The target is the AMP-binding protein from Xanthomonadaceae, shown here as a sequence that may be only one domain of it.

Target sequence: MLLAHRQSAALLTPRDDRHTVLLDADAALWACASTQAPTVALHPQHPAYVLYTSGSTGTPKGVINTHAGIDNRLQWMQQALQLQPEQRVLQKTPVGFDVSVWELFWPLRVGARLVLSEPGGHKDPAYLIDLIERTGVDTVHFVPSMLRVFLDVLPQ

Starting binder, a minibinder of 88 residues: LKKLRLIISYDGRPFFLDAELPFGSNSRSFKLAIIERDKDDPNKVYVYLYYRDSDGKKYASKRTYDFDSNSDIISEEFTDDELEKLLL

Here is the predicted structure of the unmutated complex.
Amino acid sequence: MLLAHRQSAALLTPRDDRHTVLLDADAALWACASTQAPTVALHPQHPAYVLYTSGSTGTPKGVINTHAGIDNRLQWMQQALQLQPEQRVLQKTPVGFDVSVWELFWPLRVGARLVLSEPGGHKDPAYLIDLIERTGVDTVHFVPSMLRVFLDVLPQ
Amino acid sequence: LKKLRLIISYDGRPFFLDAELPFGSNSRSFKLAIIERDKDDPNKVYVYLYYRDSDGKKYASKRTYDFDSNSDIISEEFTDDELEKLLL
């Protein structure tokens, strides 16, 4: 199964052996679906997601992550950081990066608030500052180079 | 000042610190963030924060994170002389 938008699906070669669901066009498919957690038999070693990296050879490589792997990461983060339901986590890291996975799922696991940046907003420190102020974000991820850029843009 | 929890990925290892940052201030402030690994211990990282708030009060802290204990933080003040050595 492929989840896409019409615009993103148009970038891919059509396949007869792949079921595609368009998030912007096929909403009727799930409009009446249950909002309860699914009852699915899971094993900790089952694959949860795959991310593609640049790889050392320049050819993208898929990295398989298990349910145990992501669960252990989120447990560690919660033990260290003690995220509370009233707190607000910014999701800005592009989804091709491992950080995006915990930015997305950690607040959802805790019942905290997830604040989404606009596409490409992670490249714009002035936008991020405005977003953080307007939405009351209190938790943000940076790499050192981006932290330096972000701090340089704060008002003087 | 606005309080933020900064989660920082350094060499693929995340750590965190709590910082108060001058959002929405029209006052002039010098702002600095320096991140360095301990020279001898690969499990320690230092974060140096320097800024002034809207009243001109100095805030200069060295934060130490230990990846082994997963502990945030020994916060220590540092002087303007120490700041000059860091910038050299």

No laboratory measurements stand behind this account; the structures and the effects on binding alike were predicted by computation.

## Step 1: Leu4Phe, Ile8Phe and Phe23His

Three apolar binder residues were replaced together. On the first strand, Leu4 lay against Asp138 and Phe150 of the target, and Ile8 against Pro144 and Leu147. In a loop, Phe23 filled a site formed by Ile129, Ile132, Glu133 and Leu154. Relative to the template, the combination was predicted to be strongly detrimental to binding, and the starting design was kept. The model could not place this variant reliably, so its contacts cannot be read. One possible reason is that histidine, more polar than phenylalanine, suited the largely apolar loop site poorly, but the three replacements were not separated.

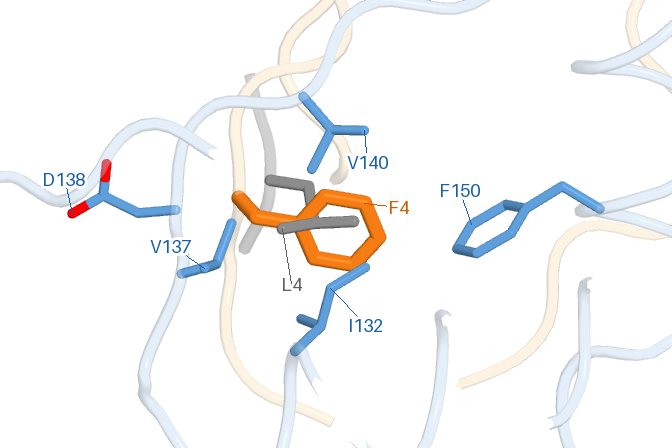
Leu4Phe near target residues Ile132, Val137, Asp138, Val140 and Phe150, with the old side chain in gray, the new one in orange and the target in blue. These views use one predicted model apiece and draw its polar contacts as dashes; the discussion ignores those that don't recur across predictions.

## Step 2: Phe16Pro

Phe16, on the binder's second strand, touched target Leu81. The single replacement exchanged its aromatic ring for the small, rigid ring of proline. The predicted verdict was stabilizing for binding, by a plain margin, and Pro16 entered the template. Pro16 still touched Leu81, and the binder's Pro22 gained a contact with target Leu154. A large aromatic group was apparently not needed at position 16, although the contacts only partly account for the gain.

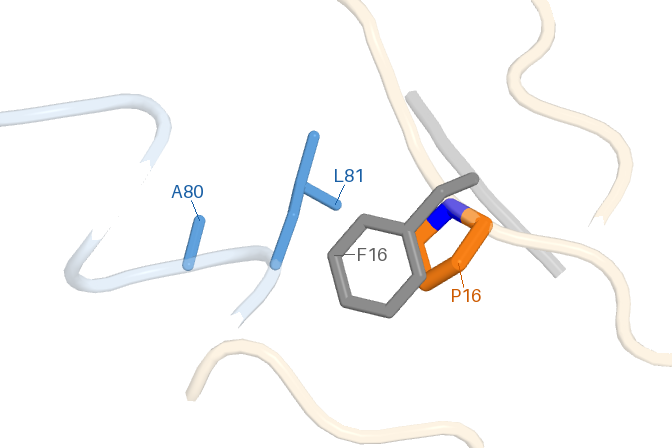
Phe16Pro beside target residues Ala80 and Leu81.

## Step 3: Phe30Val

Phe30, on the third strand, made no steady contact with the target in the template. Valine, also apolar but much smaller, took its place. This was probably a much worse binder, according to the prediction, and Phe30 was retained. Val30 did touch target Leu151, but contacts were lost elsewhere: Arg5 with Thr139, Tyr10 with Pro144 and Leu21 with Leu151. The loss of side-chain bulk may have disturbed the neighboring residues, since the direct contact at position 30 cannot explain the result.

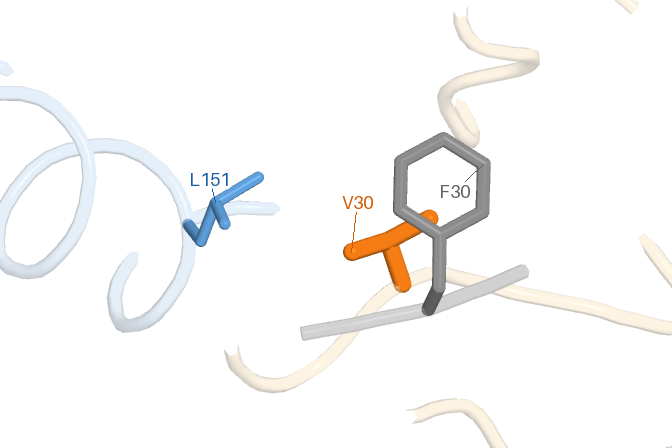
Phe30Val beside target residue Leu151.

## Step 4: Leu4Ile, Ile34Glu and Ile74Ser

Leu4 now touched only Asp138 of the target. Ile34, on the third strand, and Ile74, on the sixth, had no steady target contact. The replacements kept position 4 apolar and made the other two polar. By the model's reckoning, the triple variant was a far stronger binder than the template, and all three replacements were carried forward. Ile4 kept the contact with Asp138, Glu34 came only marginally near target Arg148, and Ser74 touched nothing. Elsewhere, Lys2 reached Gly136, Leu6 reached Leu147, and Lys31 formed a salt bridge with Asp152, while Leu21 lost Leu151. Glu34's negative charge may have suited the neighborhood of positively charged Arg148, but no single replacement can be credited.

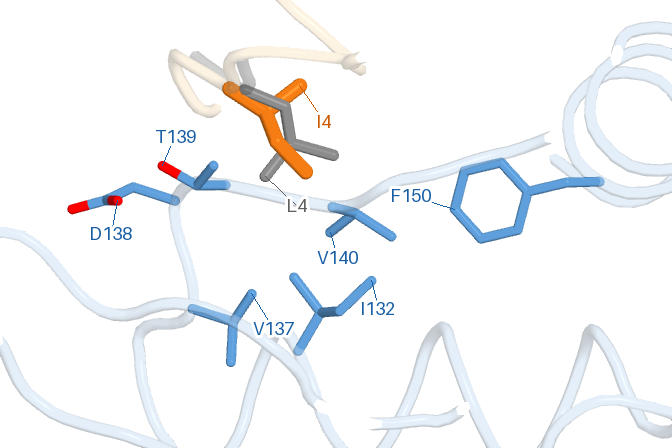
Leu4Ile near target residues Ile132, Val137, Asp138, Thr139, Val140 and Phe150.

## Step 5: Ile4Phe, Ser9Pro and Leu32Lys

Ile4 touched target Asp138. Ser9 touched His141 and hydrogen-bonded to it, and its backbone paired with that of Phe142. Leu32, on the third strand, lay against Pro144, Leu147 and Arg148, with a hydrogen bond from its backbone to Arg148. The combination was likely, in the model's estimate, to be severely detrimental to binding, and the template stood. Phe4 gained contacts with Ile132, Val137 and Val140, but Pro9 lost the hydrogen bonds of Ser9, and Lys32 had no steady contact. Proline's poor fit to strand pairing probably contributed, though the three effects cannot be divided.

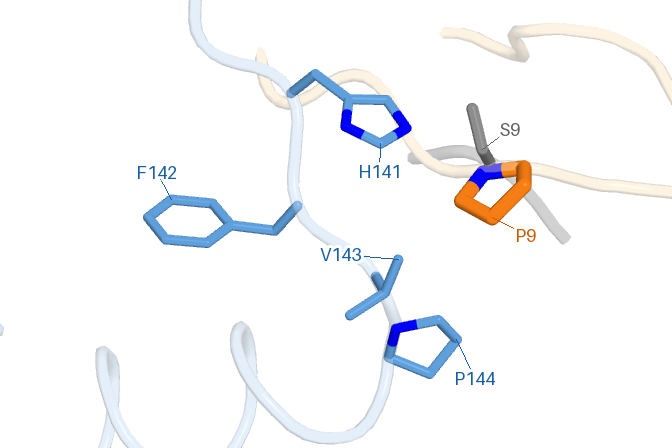
Ser9Pro near target residues His141, Phe142, Val143 and Pro144.

## Step 6: Leu21Met, Phe23Met and Glu34Asp

Leu21, on the second strand, touched target Leu154. Phe23 touched Ile129, Ile132, Glu133, Phe150 and Leu154, and Glu34 remained marginal to Arg148. The predicted verdict was strongly destabilizing for binding, and none of the three was adopted. Met21 touched both Phe150 and Leu154, and Asp34 was as marginal as Glu34, but Met23 kept only Glu133. The loss of the aromatic ring at position 23 is a plausible cause, not an isolated one.

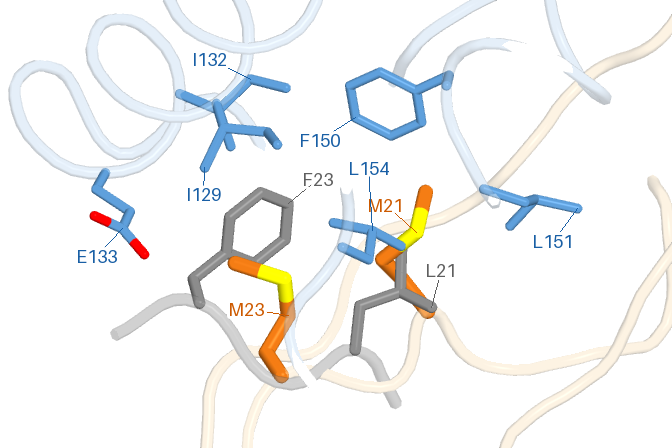
Leu21Met and Phe23Met near target residues Ile129, Ile132, Glu133, Phe150, Leu151 and Leu154.

## Step 7: Pro14Leu, Ala19Leu and Ala33Arg

Pro14, on the second strand, touched target Trp76. Ala19, on the same strand, had no steady contact, and Ala33, on the third, hydrogen-bonded to Arg148 through its backbone. This was probably a better binder, by a plain predicted margin, and all three replacements joined the template. Leu14 now lay against Met77 and Trp102, while Leu19 barely reached Leu151. Arg33 lost the hydrogen bond, and the salt bridge from Lys31 to Asp152 was lost too. The longer apolar side chain at position 14 may have outweighed these losses, but the replacements were tested only together.

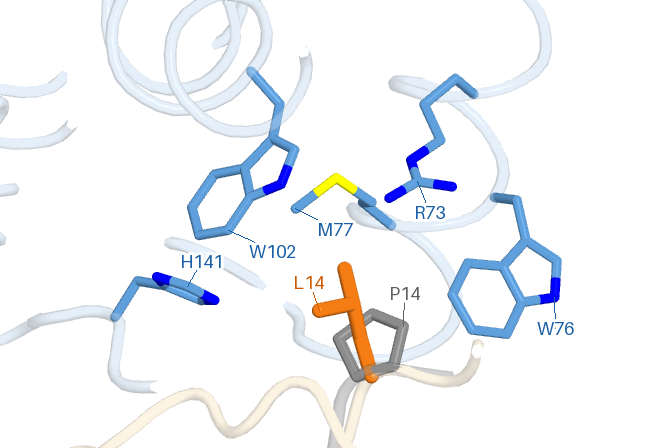
Pro14Leu near target residues Arg73, Trp76, Met77, Trp102 and His141.

## Step 8: Phe23Met, Lys31Arg and Asn70Asp

Phe23 touched target residues Ile129, Ile132, Glu133 and Leu154. Lys31, on the third strand, only grazed Asp152, and Asn70, on the sixth, touched Ala80. By the model's reckoning, the variant was a weaker binder than the template, which was left unchanged. Yet Met23 and Asp70 kept the listed contacts, Arg31 formed a salt bridge with Asp152, and the backbone of Gly24 gained a hydrogen bond to Glu133. The contacts do not explain the decline.

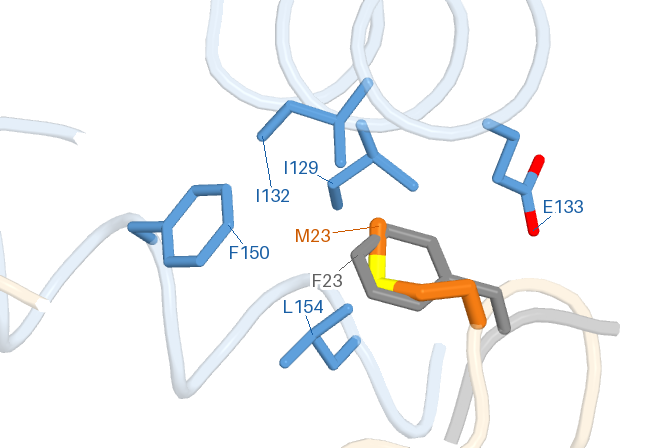
Phe23Met near target residues Ile129, Ile132, Glu133, Phe150 and Leu154.

## Step 9: Arg5Thr, Ile8Arg and Ser25Met

The side chain of Arg5 hydrogen-bonded to the backbone of target Leu81, while its own backbone paired with Asp138 and Val140. Ile8 touched Pro144 and Leu147, and Ser25, in a loop, had no steady contact. Relative to the template, the combination was predicted to be highly detrimental to binding, and it was not kept. The binder shifted on the target: Thr5 touched Phe142, Arg8 touched His141 and Val143 and paired with Phe142, and Met25 touched nothing. Contacts of Lys2 and Ile4 were lost. Placing a charge where Ile8 had met apolar residues may have favored the shift, though the loss of Arg5 may have done so as well.

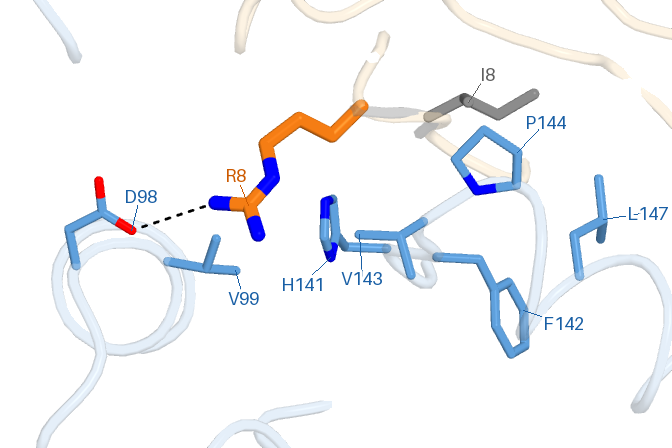
Ile8Arg near target residues Asp98, Val99, His141, Phe142, Val143, Pro144 and Leu147.

## Step 10: Leu21Tyr, Lys31Arg and Arg33Lys

Leu21 touched target Leu154, Lys31 was marginal to Asp152, and Arg33 was marginal to Arg148. The predicted verdict was destabilizing for binding, and the template stayed as it was. Tyr21 exchanged Leu154 for Glu133, while Arg31 and Lys33 remained peripheral. Ile4 gained Ile132 and Ser29 a hydrogen bond to Gln156, but Lys2 lost Gly136 and its hydrogen bond to the backbone of Val137, and Leu6 lost Leu147. The bulkier, more polar tyrosine may have fitted poorly beside Leu154.

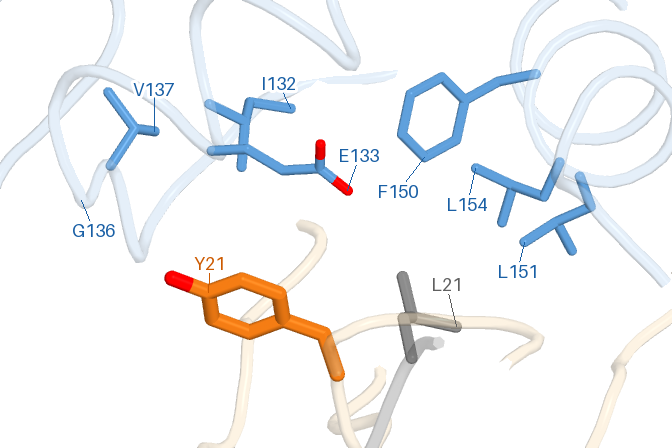
Leu21Tyr near target residues Ile132, Glu133, Gly136, Val137, Phe150, Leu151 and Leu154.

## Step 11: Leu14Ala, Lys31Phe and Leu32Phe

Leu14 touched target Met77 and Trp102, and Lys31 was marginal to Asp152. Leu32 touched Pro144, Leu147 and Arg148, with its backbone hydrogen-bonded to Arg148. This was probably a worse binder, by the model's estimate, and nothing was carried forward. Ala14 lost its target contacts, Phe31 touched Gln156, and Phe32 kept the hydrogen bond but lost Leu147. Alanine was probably too short to replace the contacts of Leu14, although the other two replacements may share the blame.

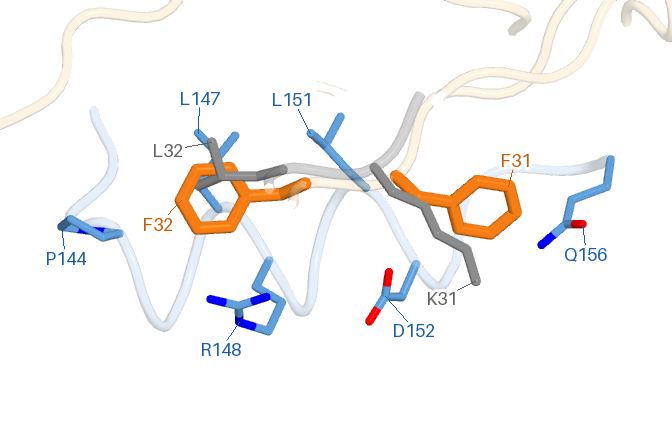
Lys31Phe and Leu32Phe near target residues Pro144, Leu147, Arg148, Leu151, Asp152 and Gln156.

## Step 12: Leu14Met

Leu14, touching target Met77 and Trp102, was replaced alone by methionine, another apolar side chain of similar size. By the model's reckoning, the variant was about as good a binder as the template, and Leu14 was retained. Met14 kept both contacts, and Ile7 gained one with His141. The similar size and polarity of the two side chains probably account for the small effect.

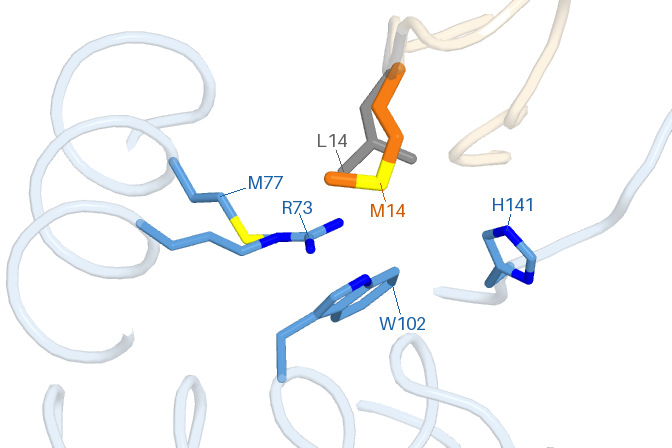
Leu14Met near target residues Arg73, Met77, Trp102 and His141.

## Step 13: Ile4Tyr

Ile4 touched target Asp138. Tyrosine, replacing it alone, brought an aromatic ring and a hydroxyl group. The replacement was predicted to be roughly neutral for binding relative to the template, and Ile4 stayed. Tyr4 touched Ile132 as well as Asp138, but Leu6 lost Leu147, and the hydrogen bond from Lys2 moved from the backbone of Val137 to that of Gly136. The larger side chain's extra contact may have been offset by these changes.

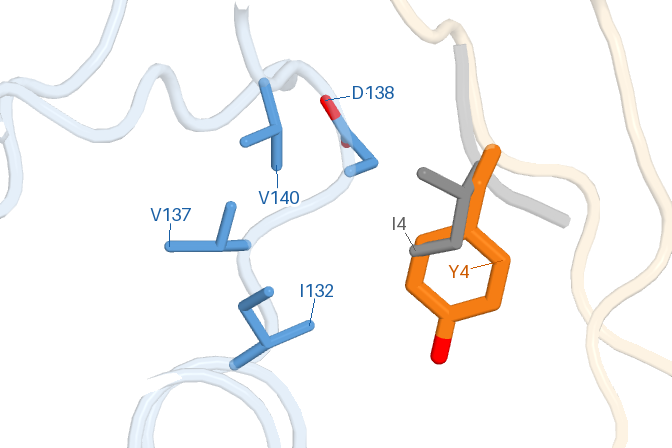
Ile4Tyr near target residues Ile132, Val137, Asp138 and Val140.

## Step 14: Lys2Phe, Gly24Tyr and Asn70Val

Lys2, on the first strand, touched target Ile132 and Gly136, and its side chain hydrogen-bonded to the backbone of Val137. Gly24, in a loop, barely met Glu133, and Asn70 touched Ala80. The predicted verdict was destabilizing for binding, and the template was not altered. Phe2 kept only Ile132, and Val70 lost Ala80, while Tyr24 gained contact and a hydrogen bond with Glu133. Phenylalanine cannot replace the hydrogen bond of the lysine side chain, which may have mattered here.

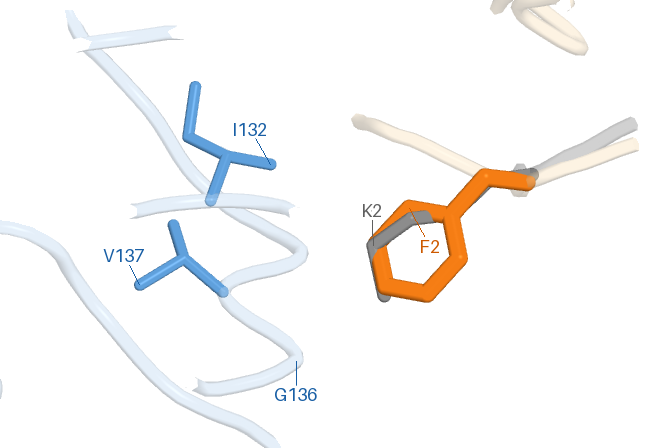
Lys2Phe near target residues Ile132, Gly136 and Val137.

## Step 15: Leu6Phe, Leu21Val and Ser27Gly

Leu6, on the first strand, touched target Phe142 and Leu147. Leu21 touched Leu154, and Ser27, in a loop, had no steady contact. This was probably a neutral change, as modelled, and the template was retained. Phe6 added Val140 and Phe150, Val21 kept Leu154, and Gly27 touched nothing. Lys2, however, lost its hydrogen bond to Val137, and Phe23 lost Leu154. The larger apolar surface of Phe6 may have been offset by those losses.

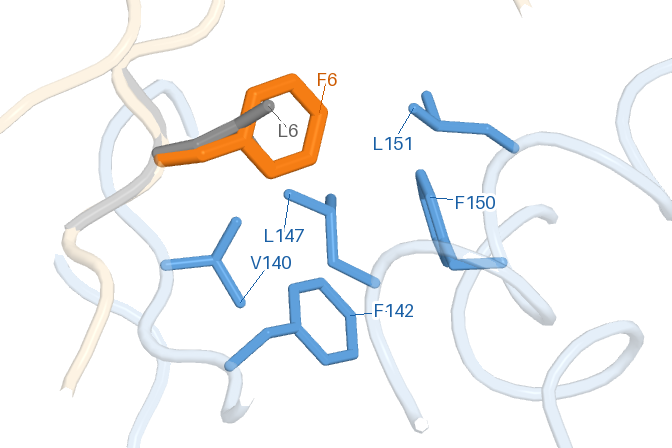
Leu6Phe near target residues Val140, Phe142, Leu147, Phe150 and Leu151.

## The final design and what the target favors

The best design overall was the template reached at step 7, carrying Leu4Ile, Pro14Leu, Phe16Pro, Ala19Leu, Ala33Arg, Ile34Glu and Ile74Ser. It was predicted to bind far better than the starting design.

Final binder sequence: LKKIRLIISYDGRLFPLDLELPFGSNSRSFKLREIERDKDDPNKVYVYLYYRDSDGKKYASKRTYDFDSNSDISSEEFTDDELEKLLL

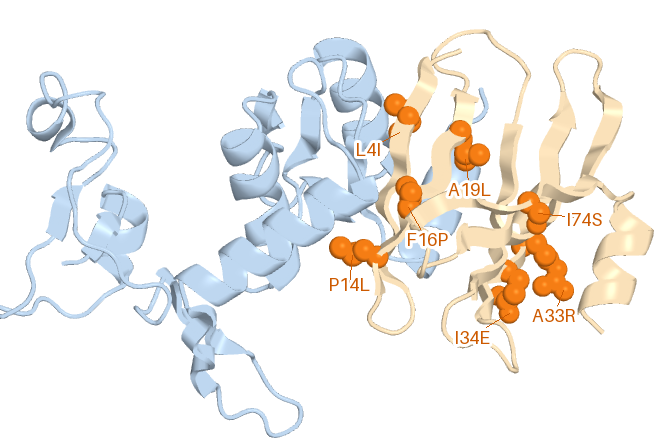
The whole final complex, with the target in pale blue, the binder in pale orange and the side chains that differ from the start as orange spheres.

The predictions favored a binder whose first strand pairs with target residues 138 to 142 through the backbones of Arg5, Ile7 and Ser9. Around that pairing, they favored apolar side chains at positions 4, 6 and 8, and a lysine at position 2 that can hydrogen-bond to the target backbone. Position 4 tolerated isoleucine or tyrosine. Position 14 suited a mid-sized apolar residue, leucine or methionine, facing Met77 and Trp102, and proline was preferred to phenylalanine at position 16.

Phe30 deserves to be kept, since its replacement by valine alone was predicted to be very costly. Phe23, facing Ile129, Ile132, Glu133 and Leu154, and Leu32, facing Pro144, Leu147 and Arg148, also appear worth keeping, but their replacements were tested only in combinations. With the same reservation, the predictions advise against proline at position 9, charge at positions 8 and 32, and alanine at position 14. Finally, added contacts were not a reliable guide: several variants gained them and were still predicted to bind no better, or worse.